Student: The surface this minibinder covers is a largely nonpolar patch of helices and neighboring loops, edged with polar side chains, on an HPr family phosphocarrier protein from Eubacteriales.

The target is: MLEFKVLLNMIEDAKKFVSIASKYNMDIIARNPKSIYEVDASSIMGMFSLDLSDPIIITTNNDELGRKFKTEVKKYIVH

The 75-residue starting binder is: SSSDEKAERIVAAFERIAERIEKEPESPESVEKAIDEMVDVILESNFSPRAQRRLLRIISFLARLLMRLKRRERA

Structure prediction before any mutation:
């Protein structure tokens, strides 16, 4: 299980991130910190339902594909 | 500046649209279409990051409403 944080506080970034996530055949889950509400990162409306003004937590269920995805979205990653 | 005035007008317009939709959403499809149109407006304009965050909060409100409406349809 791979986990990292991204900041998607511009609409173009959120749309691009979802587009990239949709290319991967794995579960990519997004949530705000300290929240139990999770959404599918491949769902644009799901992602919009989060608070995107803060970093969000991304979790993947496949380490090989997850590392490839993490590399492709590297520009959005924050700590 | 004129870009700040444009942003204030768009925020006010989105707020009014979101209020109307909340009172009478009609359908999940109509809410989704409204969100898509709002997104297009933002992408066609060159709003500051601060202005985009304000507009995204309105979109987030509607997206949460959409998710609730979709759950009711599946029930």
């Amino acid at each position: 299980m791979l986990e990292f944080k991204v900041l998607l506080n511009m609409i173009e970034d959120a749309k691009k991130f979802v587009s990239i996530a949709s290319k991967y055949n794995m579960d990519i889950i997004a949530r705000n910190p300290k929240s139990i509400y999770e959404v599918d990162a491949s769902s644009i409306m799901g992602m919009f339902s989060l608070d995107l003004s803060d970093p969000i937590i991304i979790t993947t269920n496949n380490d090989e594909l997850g590392r490839k995805f993490k590399t492709e979205v590297k520009k959005y990653i924050v700590h | 500046s004129s870009s700040d005035e444009k942003a204030e007008r768009i925020v006010a317009a989105f707020e009014r649209i979101a209020e109307r939709i909340e009172k009478e959403p009609e359908s999940p499809e109509s809410v989704e279409k409204a969100i898509d149109e709002m997104v297009d407006v933002i992408l066609e304009s060159n709003f500051s990051p601060r202005a985009q965050r304000r507009l995204l909060r309105i979109i987030s409100f509607l997206a949460r409403l959409l998710m609730r409406l979709k759950r009711r349809e599946r029930a």

How do they meet?

Tutor: Binder helices 2 and 3 lie over target I11, M45 and F48, and the loop between them reaches target M10. All structures and outcomes here are computed predictions, unverified by measurement. Each variant is made from and compared with the reference, the best design so far.

Student: Is the I59L, R64N variant predicted to bind the target more strongly?

Tutor: No, it is predicted to bind far more weakly. In binder helix 3, I59 rests against target F48 and R64 against target S49. With the first reshaped and the second shortened and uncharged, the binder has no reliable placement. Either change could be responsible, and the start remains the reference.

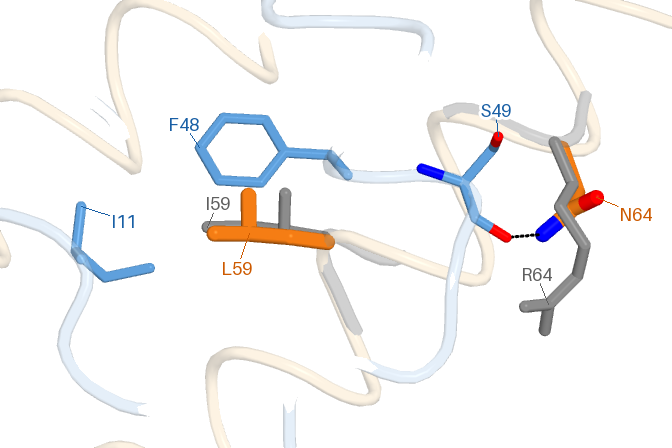
R64N and I59L near target I11, F48 and S49, with old side chains gray, new ones orange and target residues blue. The close-ups each come from a single predicted structure, whose polar contacts are dashed; some don't hold up in repeat predictions, and the text doesn't count them.

Student: Does the S2A, E32D, Q52D, L56G variant weaken or strengthen the association?

Tutor: It greatly strengthens the predicted association. Binder Q52 gives up touching target M10 and hydrogen bonding to the target I11 backbone, while binder L56 gives up target N9, M10, I11 and F48. Binder position 32 loses a glancing contact with target M45, and position 2 has no lasting contact either way.

The binder shifts, bringing its I42 and L43 onto target F48 and its V39 onto target I44, while V39 and L43 leave target I11. Removing bulk may let helix 2 settle better, though no change is isolated. All four carry forward into the new reference.

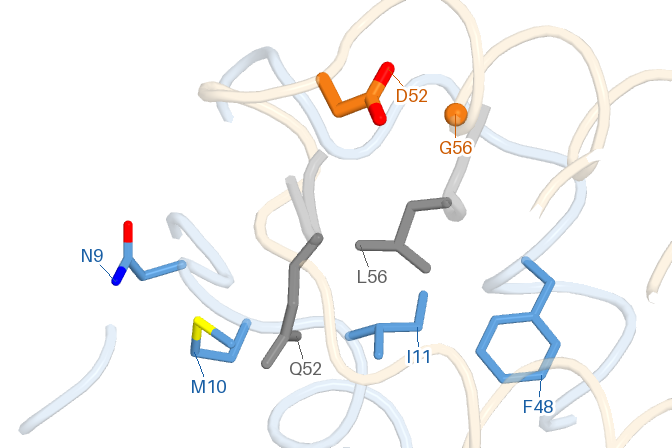
L56G and Q52D near target N9, M10, I11 and F48.

Student: Is binding enhanced by the M38L, L43I, R53K, L66F variant?

Tutor: No, predicted binding is essentially unaltered, so the reference stays. Binder positions 38 and 66 still meet target M45, whose flexible side chain may accept different nonpolar partners. Binder position 43 keeps target K15 but trades target F48 for I11 and E12. Binder K53 touches target S53 without the arginine's hydrogen bond.

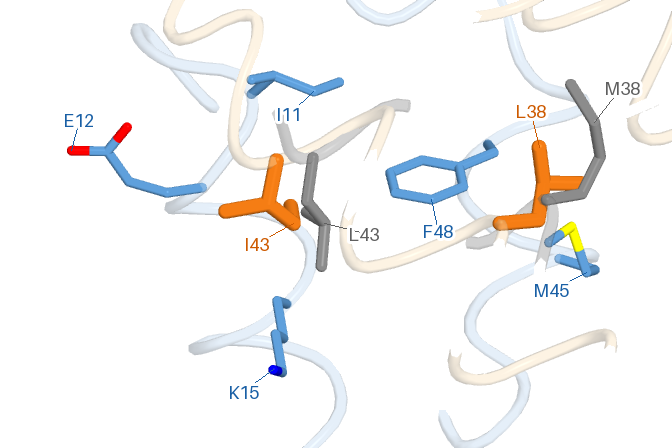
L43I and M38L near target I11, E12, K15, M45 and F48.

Student: Is the I35L, F47M variant expected to bind more strongly?

Tutor: No, it is expected to bind much more weakly, and its position is uncertain. In the reference, binder I35 in helix 2 touches target M45. Binder F47, in the loop, lies against target I11, and their backbones hydrogen bond. Methionine could make that bond too, so any harm there may come from losing the ring's shape.

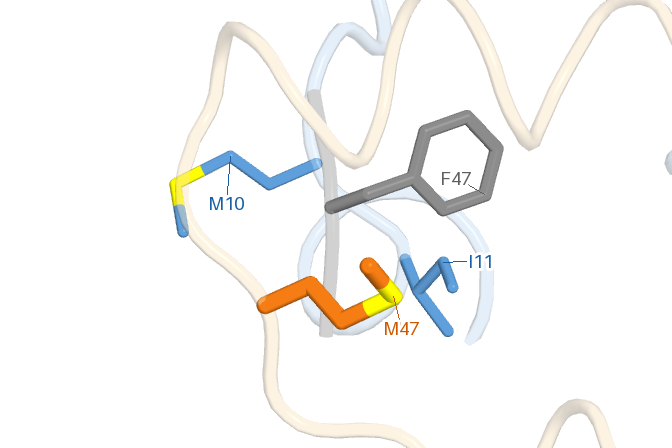
F47M beside target M10 and I11.

Student: Does the N46F, F47Y, R53H, A63V variant weaken or strengthen the association?

Tutor: It sharply weakens the modelled association, leaving no dependable arrangement. Binder A63 sits against target M45, F48 and S49, where valine may be too bulky. The changes also alter binder N46 at the rim, add a hydroxyl to binder F47 beside target I11, and remove the arginine that bonds to target S53, so the cause is unresolved.

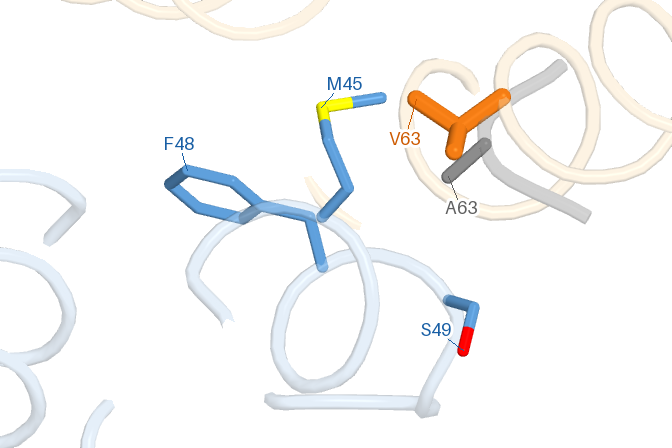
A63V among target M45, F48 and S49.

Student: Is binding enhanced by the P49W, R50Q variant?

Tutor: No, predicted binding is greatly diminished. In the binder loop, tryptophan keeps proline's contacts with target M10, L52 and S53 and adds target N9, I11 and F48. Glutamine loses arginine's contact with target L7 but hydrogen bonds to target N9 and the S53 backbone.

However, binder V39 and L43 come off target F48, and binder S48 loses its bond to the target N9 backbone. The loop's gains may come at the expense of more valuable helix packing.

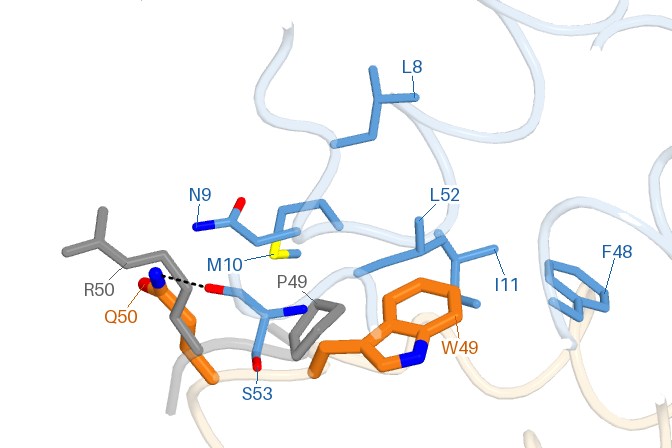
P49W and R50Q near target N9, M10, I11, F48, L52 and S53.

Student: Is the F47E, I59Y variant predicted to bind more strongly?

Tutor: No, the prediction is far weaker binding, with no settled placement. Glutamate puts a charge where binder F47 covers nonpolar target I11, and tyrosine puts a large ring where binder I59 meets target F48. Either could spoil the fit.

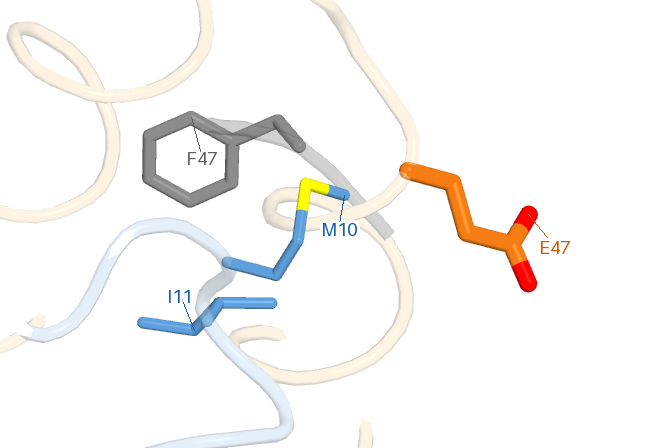
F47E near target M10 and I11, with the variant overlaid on the reference pose.

Student: Does the S48T, A63R variant weaken or strengthen the association?

Tutor: It severely weakens the computed association, and the new contacts cannot be trusted. Arginine is probably too long and charged for binder A63's place against target M45, F48 and S49. Threonine keeps a hydroxyl, but its methyl might disturb binder S48's bond to the target N9 backbone.

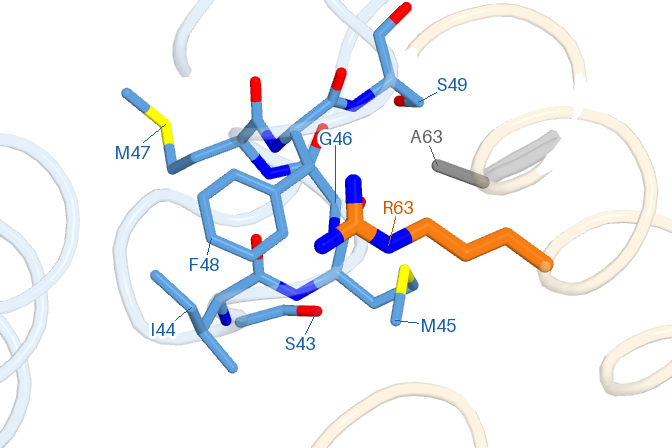
A63R near target M45, G46, F48 and S49, overlaid on the reference pose.

Student: Is binding enhanced by the F47M, A63E, R64K, M67Q variant?

Tutor: No, it is predicted to be much diminished, with no clear docking position. Along binder helix 3, A63 and M67 normally meet target M45, and R64 lies against target Y37. Glutamate and glutamine plausibly suit that methionine poorly, though the binder also loses its ring against target I11.

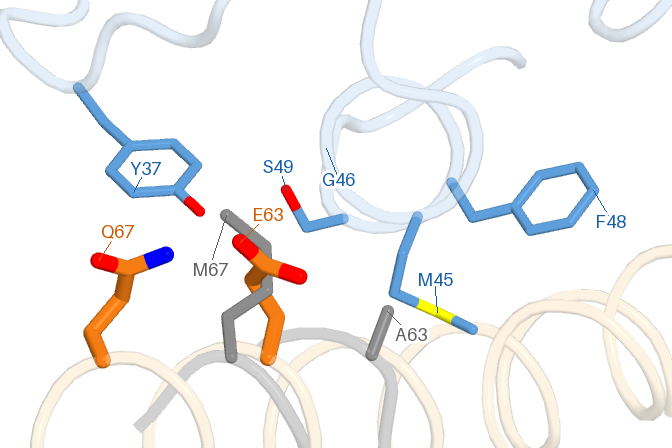
A63E and M67Q near target Y37, M45, G46, F48 and S49, overlaid on the reference pose.

Student: Is the A7V, E26L variant expected to bind more strongly?

Tutor: Yes, it is expected to bind more strongly. Binder position 7 is in helix 1 and position 26 in a loop, and neither has a persistent target contact before or after, so contacts do not explain the gain. Both changes carry forward into the new reference.

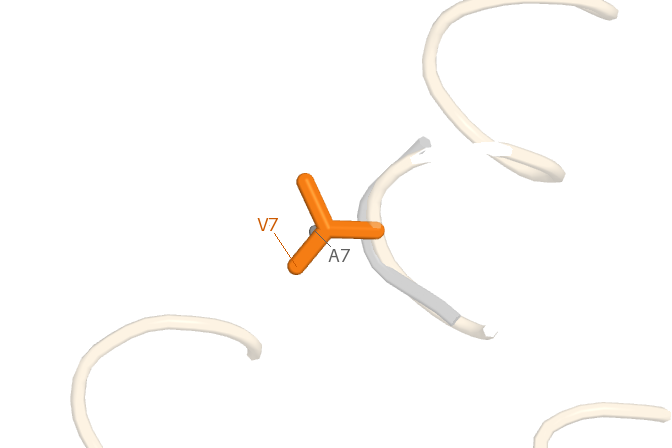
A7V, with no target residue close enough to show.

Student: Does the I35F, S45D, N46Y, M67Q variant weaken or strengthen the association?

Tutor: It greatly weakens the predicted association, and the placement becomes unreliable. Binder I35 and M67 both touch target M45, so enlarging one and making the other polar may disrupt that packing. Binder S45 and N46 only graze the area around target I11, but added charge and bulk could matter there too.

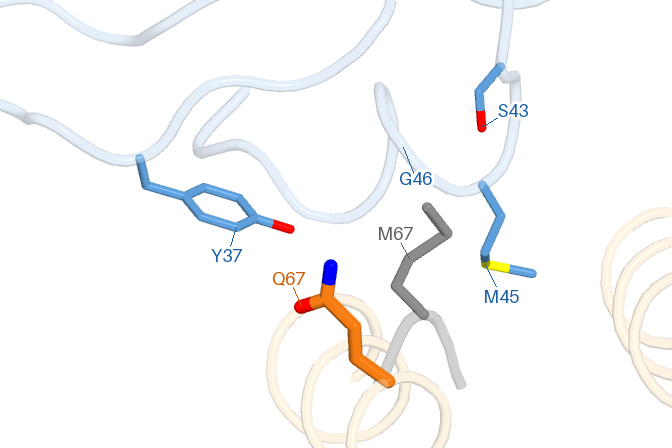
M67Q near target Y37, S43, M45 and G46, overlaid on the reference pose.

Student: Is binding enhanced by the A12E, R20E variant?

Tutor: No, modelled binding is greatly diminished. Neither position in binder helix 1 holds a target contact before or after, yet the binder moves. Its D52 picks up target M10 and I11, while its I42 leaves target M45, its L43 leaves target F48, and its F47 loses the backbone bond to target I11. The added negative charge may act indirectly, through the binder's own fold.

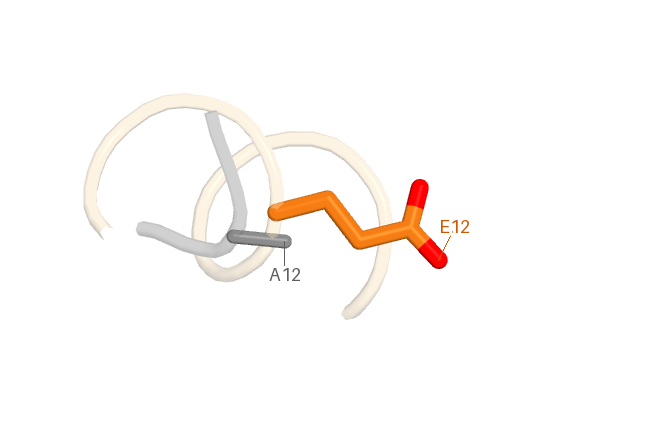
A12E, with the old binder overlaid on the new pose and no target residue close enough to show.

Student: Is the I42F, R50V, S60A, A63V variant predicted to bind more strongly?

Tutor: No, it is predicted to bind far more weakly, without a credible placement. Binder I42 and A63 both meet target M45 and F48, where larger side chains may crowd. Alanine also lacks the hydroxyl that binder S60 offers the target S49 backbone, and valine lacks binder R50's reach toward target L7 and S53.

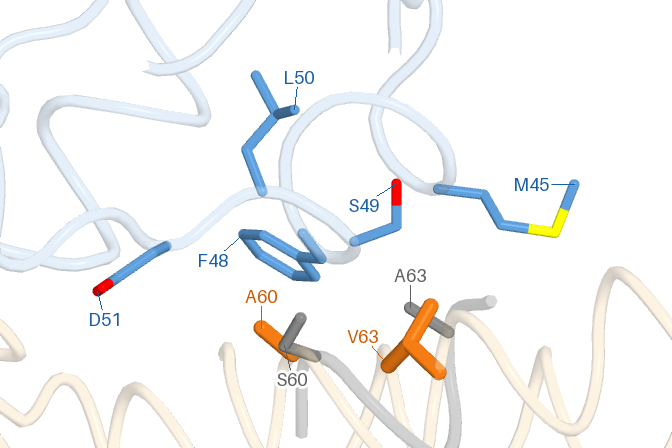
A63V and S60A near target M45, F48, S49, L50 and D51.

Student: Does the I42E, R50Y, I59K, A63Y variant weaken or strengthen the association?

Tutor: It heavily weakens the computed association, leaving the arrangement uncertain. Binder I42, I59 and A63 all contact target F48. Burying charges or forcing in a tyrosine there is probably costly, and replacing binder R50 beside target L7 may contribute.

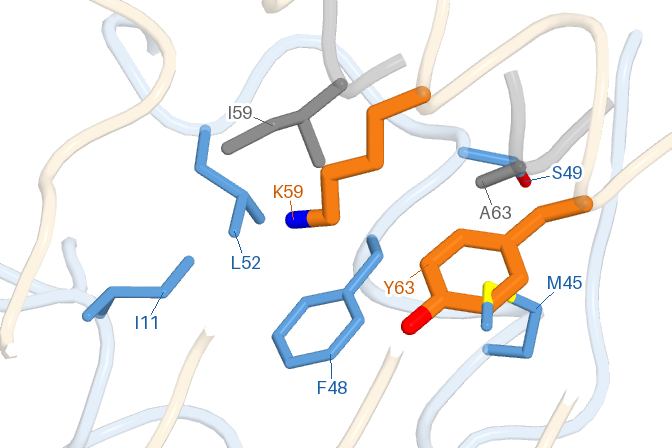
A63Y and I59K near target I11, M45, F48, S49 and L52, overlaid on the reference pose.

Student: Is binding enhanced by the I42V, F47L variant?

Tutor: No, predicted binding falls steeply, and no trustworthy placement emerges. Binder I42 spans target I11, M45 and F48, and binder F47 also covers target I11. Both replacements are nonpolar but smaller, suggesting that size and shape matter for at least one position.

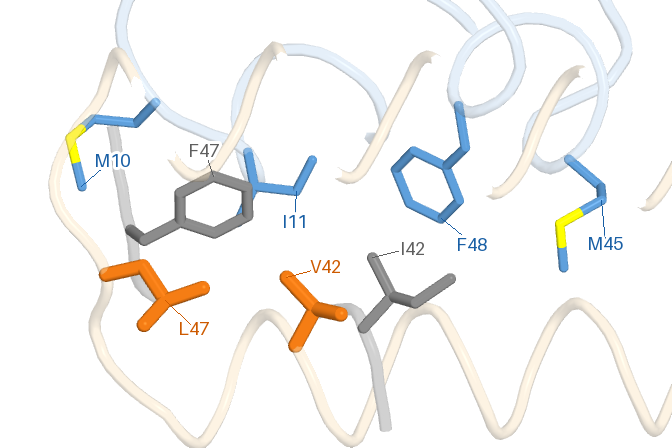
I42V and F47L near target M10, I11, M45 and F48, overlaid on the reference pose.

Student: Is the I42P, R50I, I59A, S60D variant expected to bind more strongly?

Tutor: No, far weaker binding is expected, with the contacts unresolved. Proline may distort binder helix 2 at the center of the interface, and alanine offers target F48 less surface. Aspartate cannot donate a hydrogen bond to the target S49 backbone as serine can, and isoleucine shortens the loop's reach toward target L7.

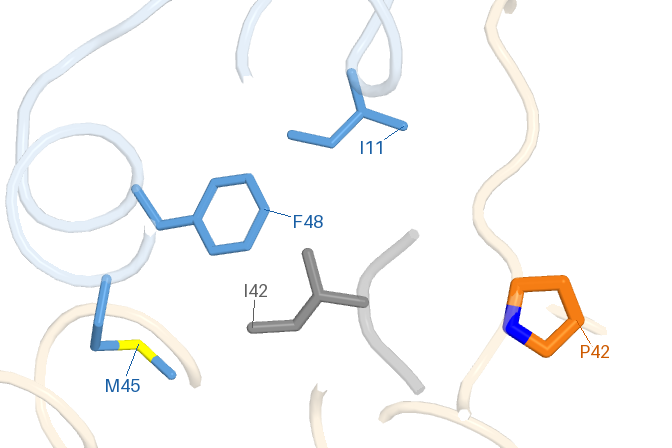
I42P near target I11, M45 and F48, overlaid on the reference pose.

Student: Does the K6E, P49E variant weaken or strengthen the association?

Tutor: It greatly weakens the predicted association, and the binder finds no definite position. Binder K6 in helix 1 has no lasting target contact, whereas binder P49 nestles against target M10, L52 and S53. Glutamate may loosen the loop and bring charge to a mostly nonpolar spot, though K6E could also act indirectly.

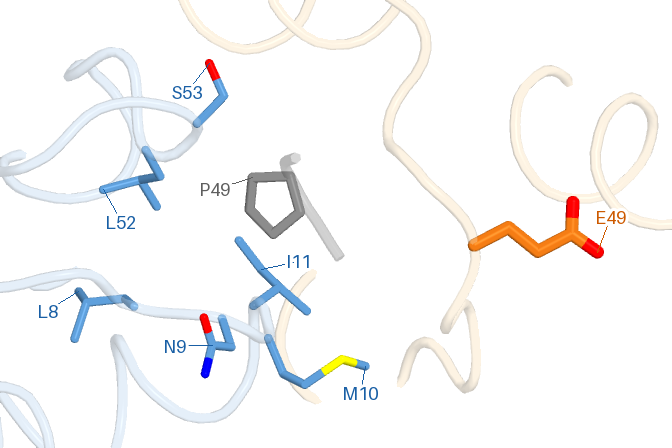
P49E near target L8, N9, M10, I11, L52 and S53, overlaid on the reference pose.

Student: Which design is best overall?

Tutor: The one carrying S2A, A7V, E26L, E32D, Q52D and L56G. It has a confidently modelled interface and is predicted to bind far better than the start.

Its sequence is: SASDEKVERIVAAFERIAERIEKEPLSPESVDKAIDEMVDVILESNFSPRADRRLGRIISFLARLLMRLKRRERA

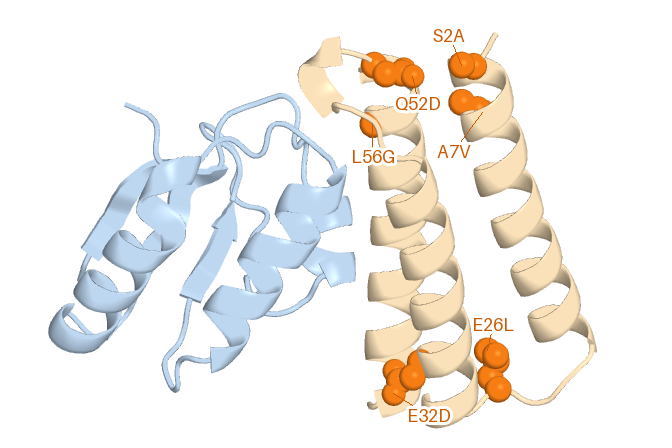
The final complex, with the target pale blue, the binder pale orange and side chains that differ from the start as orange spheres.

Student: What does this target want from a binder?

Tutor: The predictions favor closely fitted nonpolar side chains over target I11, M45 and F48. Binder I42 spans all three; binder V39, L43 and I59 surround target F48; and binder I35, L66 and M67 surround target M45. A small alanine suits binder position 63, while positions 38, 43 and 66 appear to tolerate some nonpolar alternatives.

In the binder loop, they favor F47 against target I11 and P49 against target M10 and L52. At the edges, binder S48 and S60 hydrogen bond to the target backbone, binder R50 and R53 reach target S53, and binder R64 reaches target Y37 and S49.

They disfavor charge or extra bulk in the center, shrinking binder I42 and F47 together, and loop contacts gained while helix 2 loses its hold on target F48. Even changes away from the interface can help or harm. Because the changes come in groups, each single-position preference remains an inference.